Designing a minibinder for L-rhamnose mutarotase

The target is L-rhamnose mutarotase from Actinomycetes: MQRVCFQLQVRPERLEEYTARHRAVWPEMLQALKRSGWRNYSLFLRGDGLLIGYMEVDSIAAAQAAMDAEPINAAWQEQMGEFFIDLEGARPDTGFLQLHEVFHLEDQLATVERSAAQTPQNHPTPQNHQTPQN

The starting design is a 91-residue minibinder: QRAAVRRVAEALGEAVTERQAISGFFRVLDEHEVDQNSPLASAMRRQLIEFIARAEERERRYGRPSEEAERAASRPFGREFLAKLLAFEEQ

Here is the predicted structure of the unmutated complex.
Amino acid sequence: MQRVCFQLQVRPERLEEYTARHRAVWPEMLQALKRSGWRNYSLFLRGDGLLIGYMEVDSIAAAQAAMDAEPINAAWQEQMGEFFIDLEGARPDTGFLQLHEVFHLEDQLATVERSAAQTPQNHPTPQNHQTPQN
Amino acid sequence: QRAAVRRVAEALGEAVTERQAISGFFRVLDEHEVDQNSPLASAMRRQLIEFIARAEERERRYGRPSEEAERAASRPFGREFLAKLLAFEEQ
């Protein structure tokens, strides 16, 4: 499973229309996203048009390829393309800028819990405080 | 909204590229103020999906089509669209 976070820039003068278009996305597009493996998918919009997207997929390349095979996506991306700046002709669903993940709480909690669980003998709570990365 | 259905059927039946079909479809919905979240719009989008799917399958199998080949495929689709969507409207 991959967590994917991306950004796009919406034209500031089109923010209200962009938002209205997403209030009730076409059912056919919703089903296409589901079939293509886009899970826990949210879009967040800042008042100046910065759009942050987040989703969870098995593979971003596979998810994008599956979406490209969905006929309704051709229609959706053509309708949505006019809202964005600086795509240089790319479609929004393949032209977005991916952001690098720098922290995930549950991953680090799981690592800590595994380390604590690998002490089979019962003794006063030993602590390993060595953290090799910066 | 029978007028919108007829105009979409014409746009699809005259389309010789996928882009033409998509653009014509949504131009007609906009001109007739069809609510894109209505059951009618959903029914029409399902047919647009079928149009696109058939066009892409032809290109995958036979390569880039001529305009005449696409017109020959689009015209009967437009007639199918009209028949299906007028029946939908009567419900």
């Amino acid at each position: 499973m991959q967590r994917v976070c991306f950004q796009l820039q919406v034209r500031p003068e089109r923010l209200e229309e962009y938002t209205a278009r997403h209030r009730a996305v076409w059912p056919e597009m919703l089903q296409a996203l589901k079939r293509s493996g886009w899970r826990n998918y949210s879009l967040f919009l800042r008042g100046d048009g910065l759009l942050i997207g987040y989703m969870e997929v098995d593979s971003i390349a596979a998810a994008q390829a599956a979406m490209d095979a969905e006929p309704i996506n051709a229609a959706w991306q053509e309708q949505m393309g006019e809202f964005f700046i600086d795509l240089e002709g790319a479609r929004p669903d393949t032209g977005f800028l991916q952001l690098h993940e720098v922290f995930h709480l549950e991953d680090q909690l799981a690592t800590v819990e595994r380390s604590a669980a690998q002490t089979p003998q019962n003794h006063p709570t030993p602590q390993n405080h060595q953290t090799p990365q910066n | 909204q029978r007028a919108a259905v007829r105009r979409v059927a014409e746009a699809l039946g005259e389309a010789v590229t996928e882009r033409q079909a998509i653009s014509g479809f949504f131009r007609v919905l906009d001109e007739h103020e069809v609510d894109q979240n209505s059951p009618l719009a959903s029914a029409m989008r399902r047919q647009l999906i079928e149009f696109i799917a058939r066009a892409e399958e032809r290109e995958r199998r036979y390569g880039r089509p001529s305009e005449e080949a696409e017109r020959a495929a689009s015209r009967p689709f437009g007639r199918e669209f009209l028949a299906k969507l007028l029946a939908f409207e009567e419900q």

The site is mostly helical. It combines a nonpolar patch, formed by target W26, P71, I72, A74 and A75, with the acidic E28 and E78 and the polar Q79. The binder meets it with its second and third helices and the loop between them. Every structure described here is a computed model, and every binding outcome is a prediction drawn from such models, not a measurement. Each variant is made from, and compared with, the working design, meaning the best one so far.

What happens with F to R at position 26? In the binder's second helix, F26 rests against target W26, A75 and Q79. The edit is predicted to be harmful, and the variant has no reliable placement on the target. A charged side chain probably suits this largely nonpolar spot poorly.

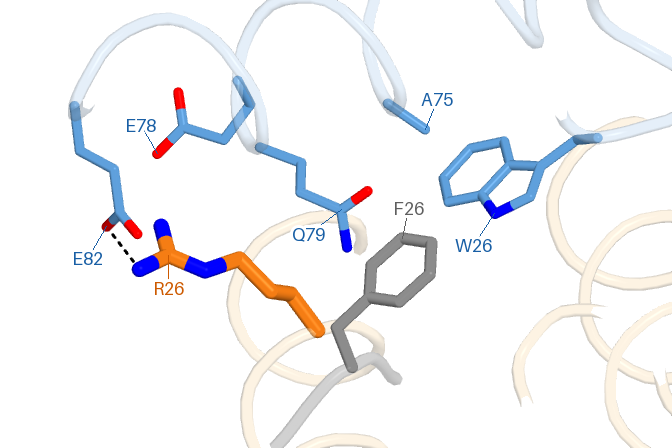
F to R at position 26, with the old side chain gray, the new one orange, and target residues including W26, A75 and Q79 blue. Dashes in these pictures mark polar contacts in a single prediction; the discussion ignores those that don't recur across predictions.

How does S to R at position 23 fare? The serine, also in the second helix, only grazes target E78. The modelled interface improves, and the edit enters the working design. R23 lies against E78 and forms a salt bridge with it, so extra reach and a complementary charge are the likely reasons.

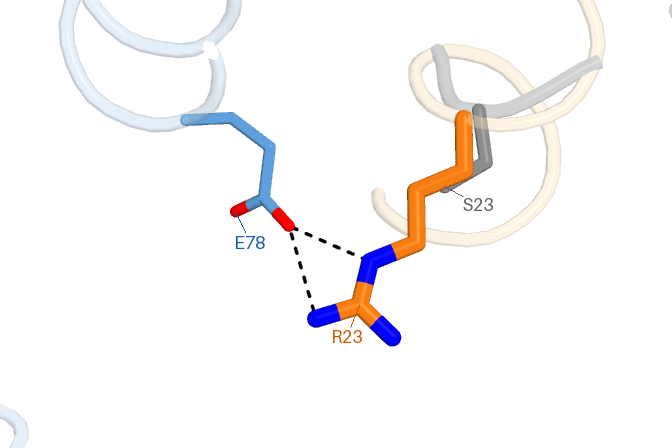
S to R at position 23, beside target E78.

What about F to L at position 26? This replaces the ring that touches target W26, A75 and Q79. The edit is predicted to be harmless but brings no gain, so F26 stays. Leucine contacts target W26, E78 and Q79, while hydrogen bonds appear from binder N37 to the target A24 backbone and from binder S42 to target E28. Nonpolar bulk seems to matter more here than aromaticity.

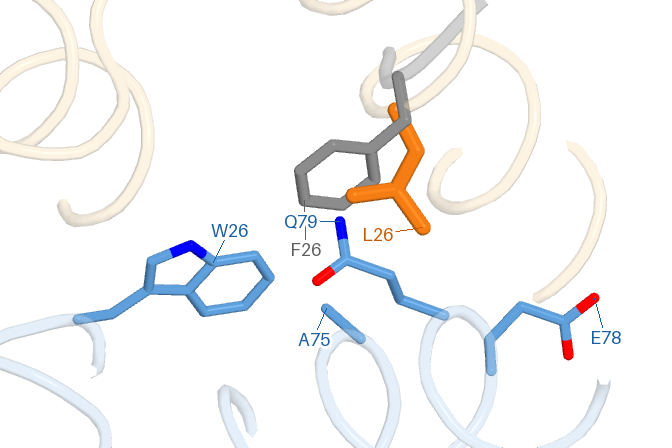
F to L at position 26, with target W26, A75, E78 and Q79.

What follows from R to N at position 45? From the third helix, R45 leans on target W26 and E28 and forms a salt bridge with the latter. The variant is expected to be a much weaker binder, and its bound position is uncertain. Asparagine presumably lacks both the length and the charge for this role.

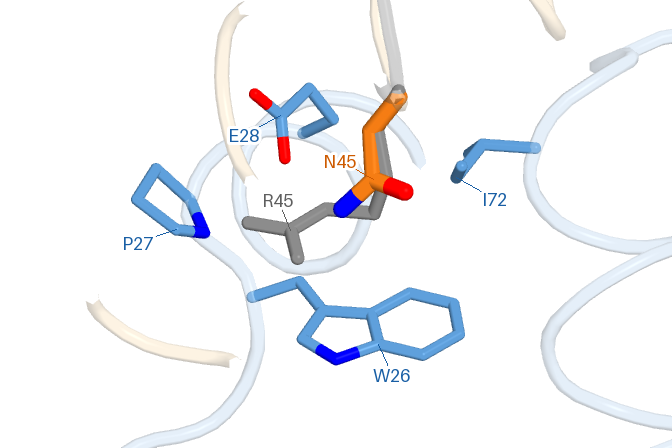
R to N at position 45, laid onto the earlier design's pose, with target W26, P27, E28 and I72.

How does I to T at position 22 turn out? This second-helix isoleucine sits against target A74, A75 and E78. The calculation strongly disfavors the edit and yields no trustworthy complex. The smaller, more polar threonine may cover the two alanines poorly.

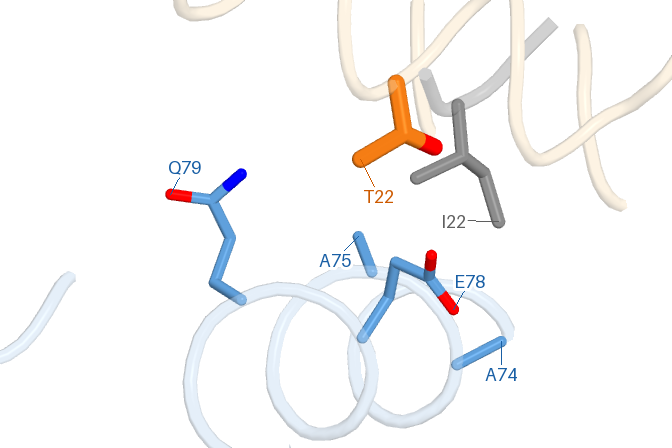
I to T at position 22, facing target A74, A75, E78 and Q79.

What does R to I at position 45 do? The arginine contacts target W26 and pairs with target E28. The modelled interface deteriorates. Isoleucine still touches both, but cannot form the salt bridge, which is probably the main cost. Elsewhere, binder R46 settles against target E28, and binder F26 loses contact with target A75.

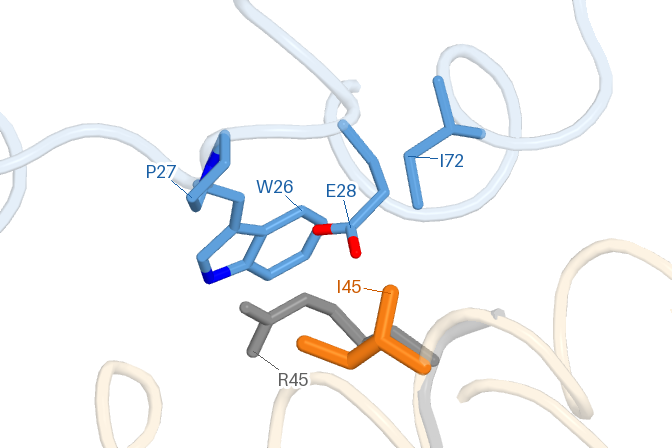
R to I at position 45, near target W26, P27, E28 and I72.

What comes of G to A at position 13? The glycine lies in the first helix and has no lasting contact with the target. This edit is predicted to be harmful. Alanine makes no stable contact either, though binder F26 slips off target A75. The effect may be indirect, and the contacts do not establish its cause.

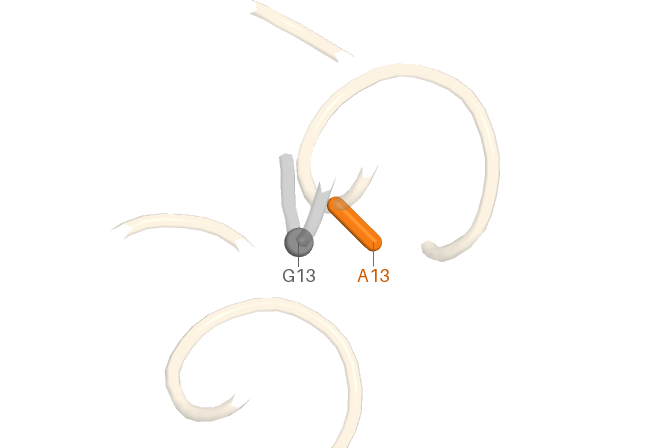
G to A at position 13, with no target residue near enough to draw.

What is the effect of I to R at position 49? In the third helix, I49 nestles against target E28, P71 and I72. A weaker binder is expected. Arginine keeps P71 and I72, and binder A53 also reaches P71, but R49 loses the E28 contact and comes close to target R35. Repulsion between the positive charges may add to the loss of isoleucine's fit.

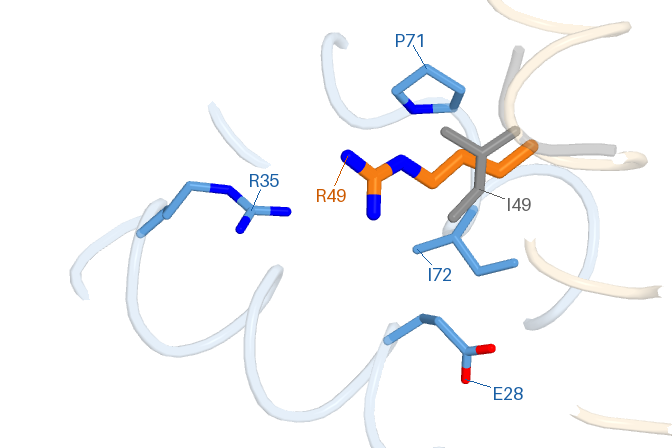
I to R at position 49, with target E28, R35, P71 and I72.

What about D to R at position 30? This second-helix aspartate does not consistently touch the target. The prediction is essentially unchanged, and D30 stays. Arginine finds no regular partner either, which may be why reversing the charge matters so little.

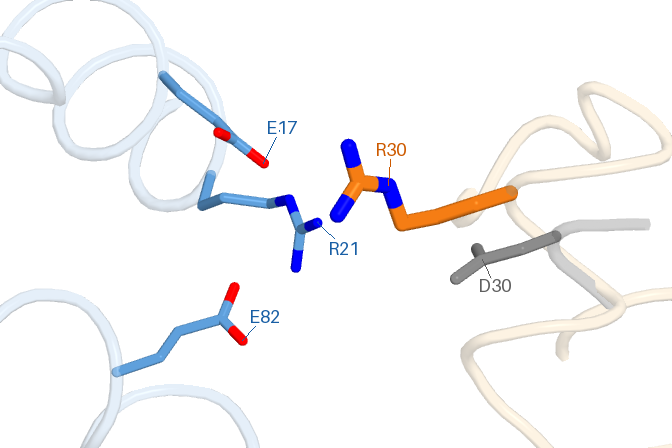
D to R at position 30, with target E17, R21 and E82.

How does R to L at position 46 fare? R46, in the third helix, forms a salt bridge with target E28. The edit is favored by the calculation and joins R23 in the working design. Leucine rests against E28 instead. Since binder R45 already pairs with that glutamate, a neighboring positive charge may be dispensable, though the contacts do not fully explain the gain.

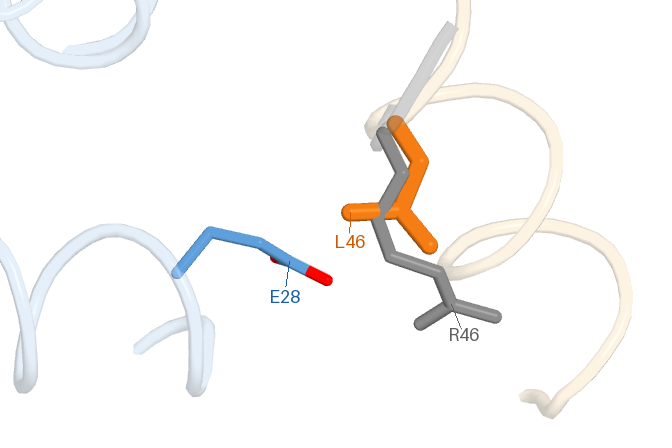
R to L at position 46, beside target E28.

What happens with Q to Y at position 36? This loop glutamine makes a hydrogen bond to target W26. The calculation disfavors the variant. Tyrosine only brushes target R21, W26 and Q79, apparently exchanging a well-placed hydrogen bond for loose contact.

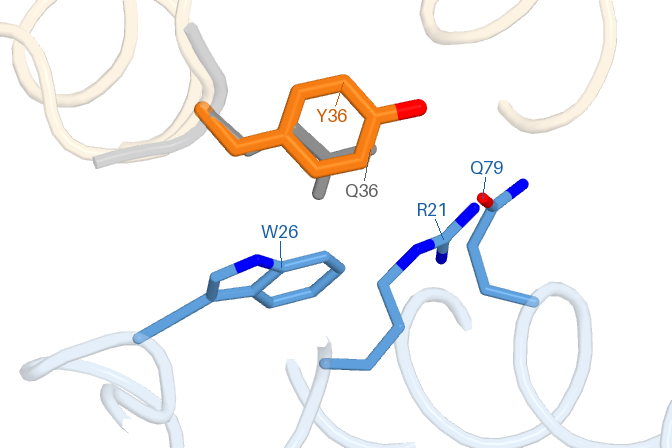
Q to Y at position 36, near target R21, W26 and Q79.

What does I to H at position 22 do? The isoleucine covers target A74, A75 and E78. The edit is predicted to be very harmful, and no dependable binding arrangement emerges. A flat, polar ring is probably a poor substitute for a branched hydrocarbon here.

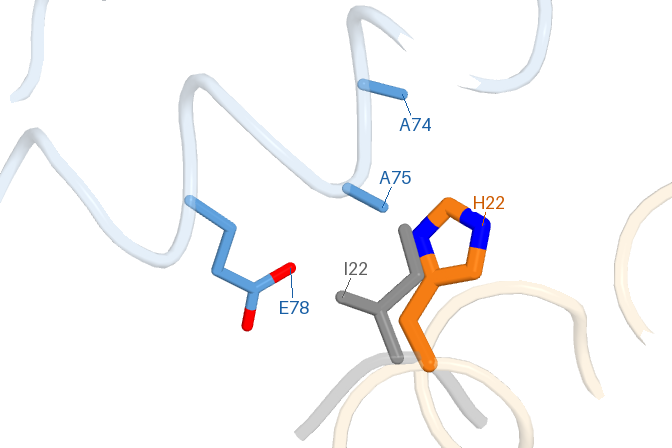
I to H at position 22, facing target A74, A75 and E78.

What follows from E to R at position 56? This third-helix glutamate has no persistent partner on the target. The modelled interface improves greatly, and the working design now carries R23, L46 and R56. The new arginine hydrogen-bonds to the backbone of target D68 and A69, and binder R45 gains contact with target I72. Arginine can donate hydrogen bonds to backbone carbonyls, as a charged glutamate cannot, which likely anchors this edge of the site.

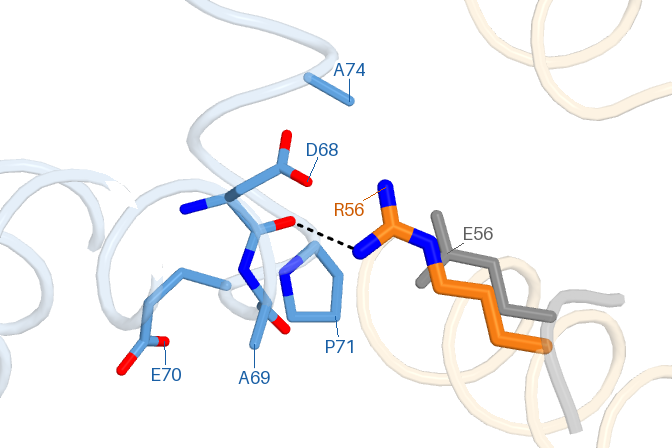
E to R at position 56, with target D68, A69, E70, P71 and A74.

How does I to Y at position 22 turn out? The isoleucine still lies on target A74, A75 and E78. This variant is expected to be a far weaker binder. Tyrosine touches the same residues, but binder Q36 loses a hydrogen bond that the working design makes to target Q79, and binder R45 leaves target I72. The larger ring may shift the binder out of its close fit.

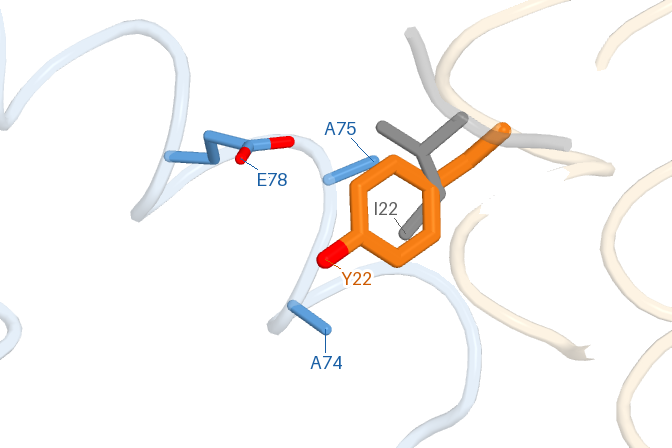
I to Y at position 22, against target A74, A75 and E78.

What comes of I to Y at position 49? Here the isoleucine meets target E28, P71 and I72. The modelled interface deteriorates sharply. Tyrosine keeps those contacts and adds a hydrogen bond to E28, but binder S42 loses its own bond to E28, and binder R45 no longer packs against E28 or I72. The ring seems to gain its bond at its neighbors' expense.

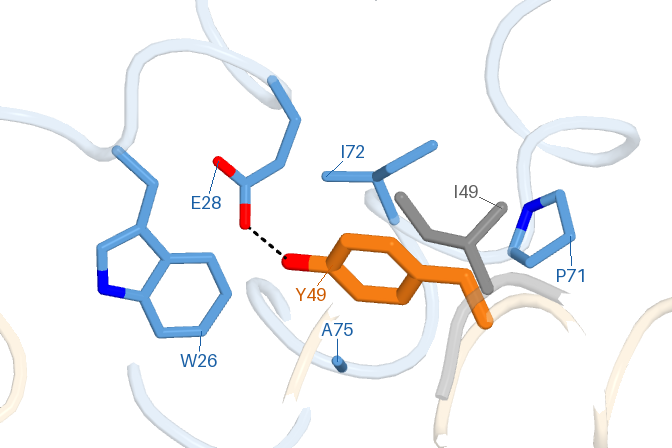
I to Y at position 49, with target W26, E28, P71, I72 and A75.

What does I to H at position 22 do now that R56 is present? The isoleucine's partners remain target A74, A75 and E78. The edit is again strongly disfavored by the calculation. Histidine now touches A75 and E78 and hydrogen-bonds to E78, but misses A74. Binder Q36 and R45 also part from target Q79 and I72, respectively, suggesting that a new polar bond cannot offset a poor fit.

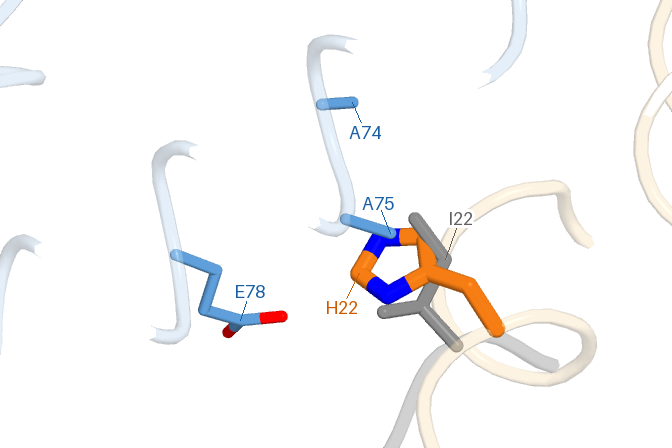
I to H at position 22, with target A74, A75 and E78.

What is the effect of I to R at position 52? This third-helix isoleucine presses on target P71. A much weaker binder is expected, and the model cannot place it with confidence. The proline ring probably needs a compact, nonpolar partner.

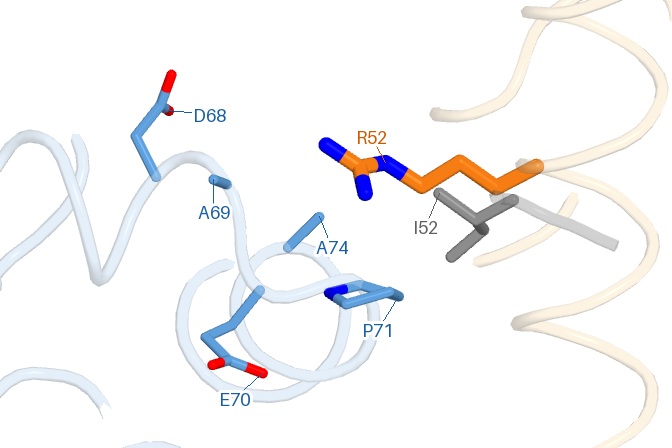
I to R at position 52, near target D68, A69, E70, P71 and A74.

How does R to I at position 45 fare alongside L46 and R56? The arginine now spans target W26, E28 and I72, with a salt bridge to E28. The edit is predicted to be very harmful. Isoleucine retains only W26, and although binder L46 gains contact with E28, binder S42 loses its hydrogen bond there. The penalty may be larger this time because binder R46 is no longer available to balance the glutamate's charge.

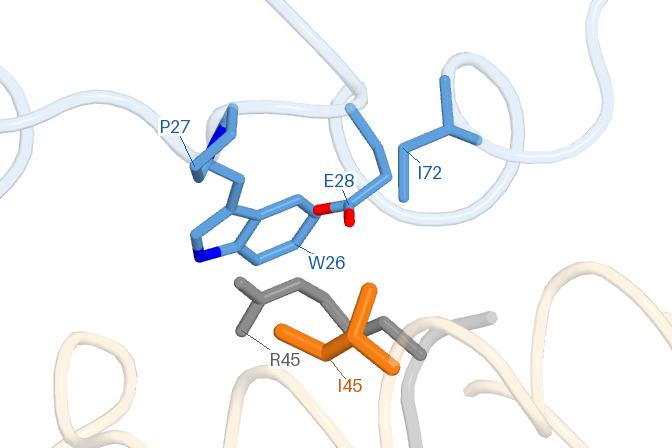
R to I at position 45, with target W26, P27, E28 and I72.

The best design overall combines S to R at position 23, R to L at position 46 and E to R at position 56. Its interface is modelled with confidence, and it is expected to be a much stronger binder than the starting design.

Its sequence is: QRAAVRRVAEALGEAVTERQAIRGFFRVLDEHEVDQNSPLASAMRLQLIEFIARARERERRYGRPSEEAERAASRPFGREFLAKLLAFEEQ

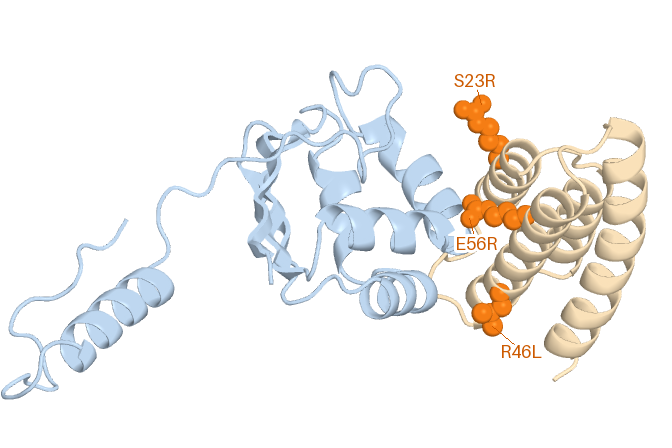
The whole final complex, with the target pale blue, the binder pale orange and the side chains that differ from the start as orange spheres.

What, then, does this target want from a binder? The predictions favor a closely fitted nonpolar center, with binder I22 on target A74 and A75, binder I49 on target P71 and I72, and binder I52 on target P71. Isoleucine outranks every replacement tried at these positions. Binder position 26, against target W26, accepts phenylalanine or leucine.

Around that center, they favor arginines with definite partners: binder R45 with target E28, binder R19 and R23 with target E78, and binder R56 with the backbone of target D68 and A69. Binder Q36 adds hydrogen bonds to target W26 and Q79, and binder S42 to target E28. Positive charge alone is not enough, since arginine adds nothing at binder position 30 and ranks below leucine at 46.

The predictions argue against putting charged or polar side chains into the center, replacing binder R45, or introducing tyrosine at position 36 or alanine at 13. They favor a new hydrogen bond when the surrounding contacts survive it.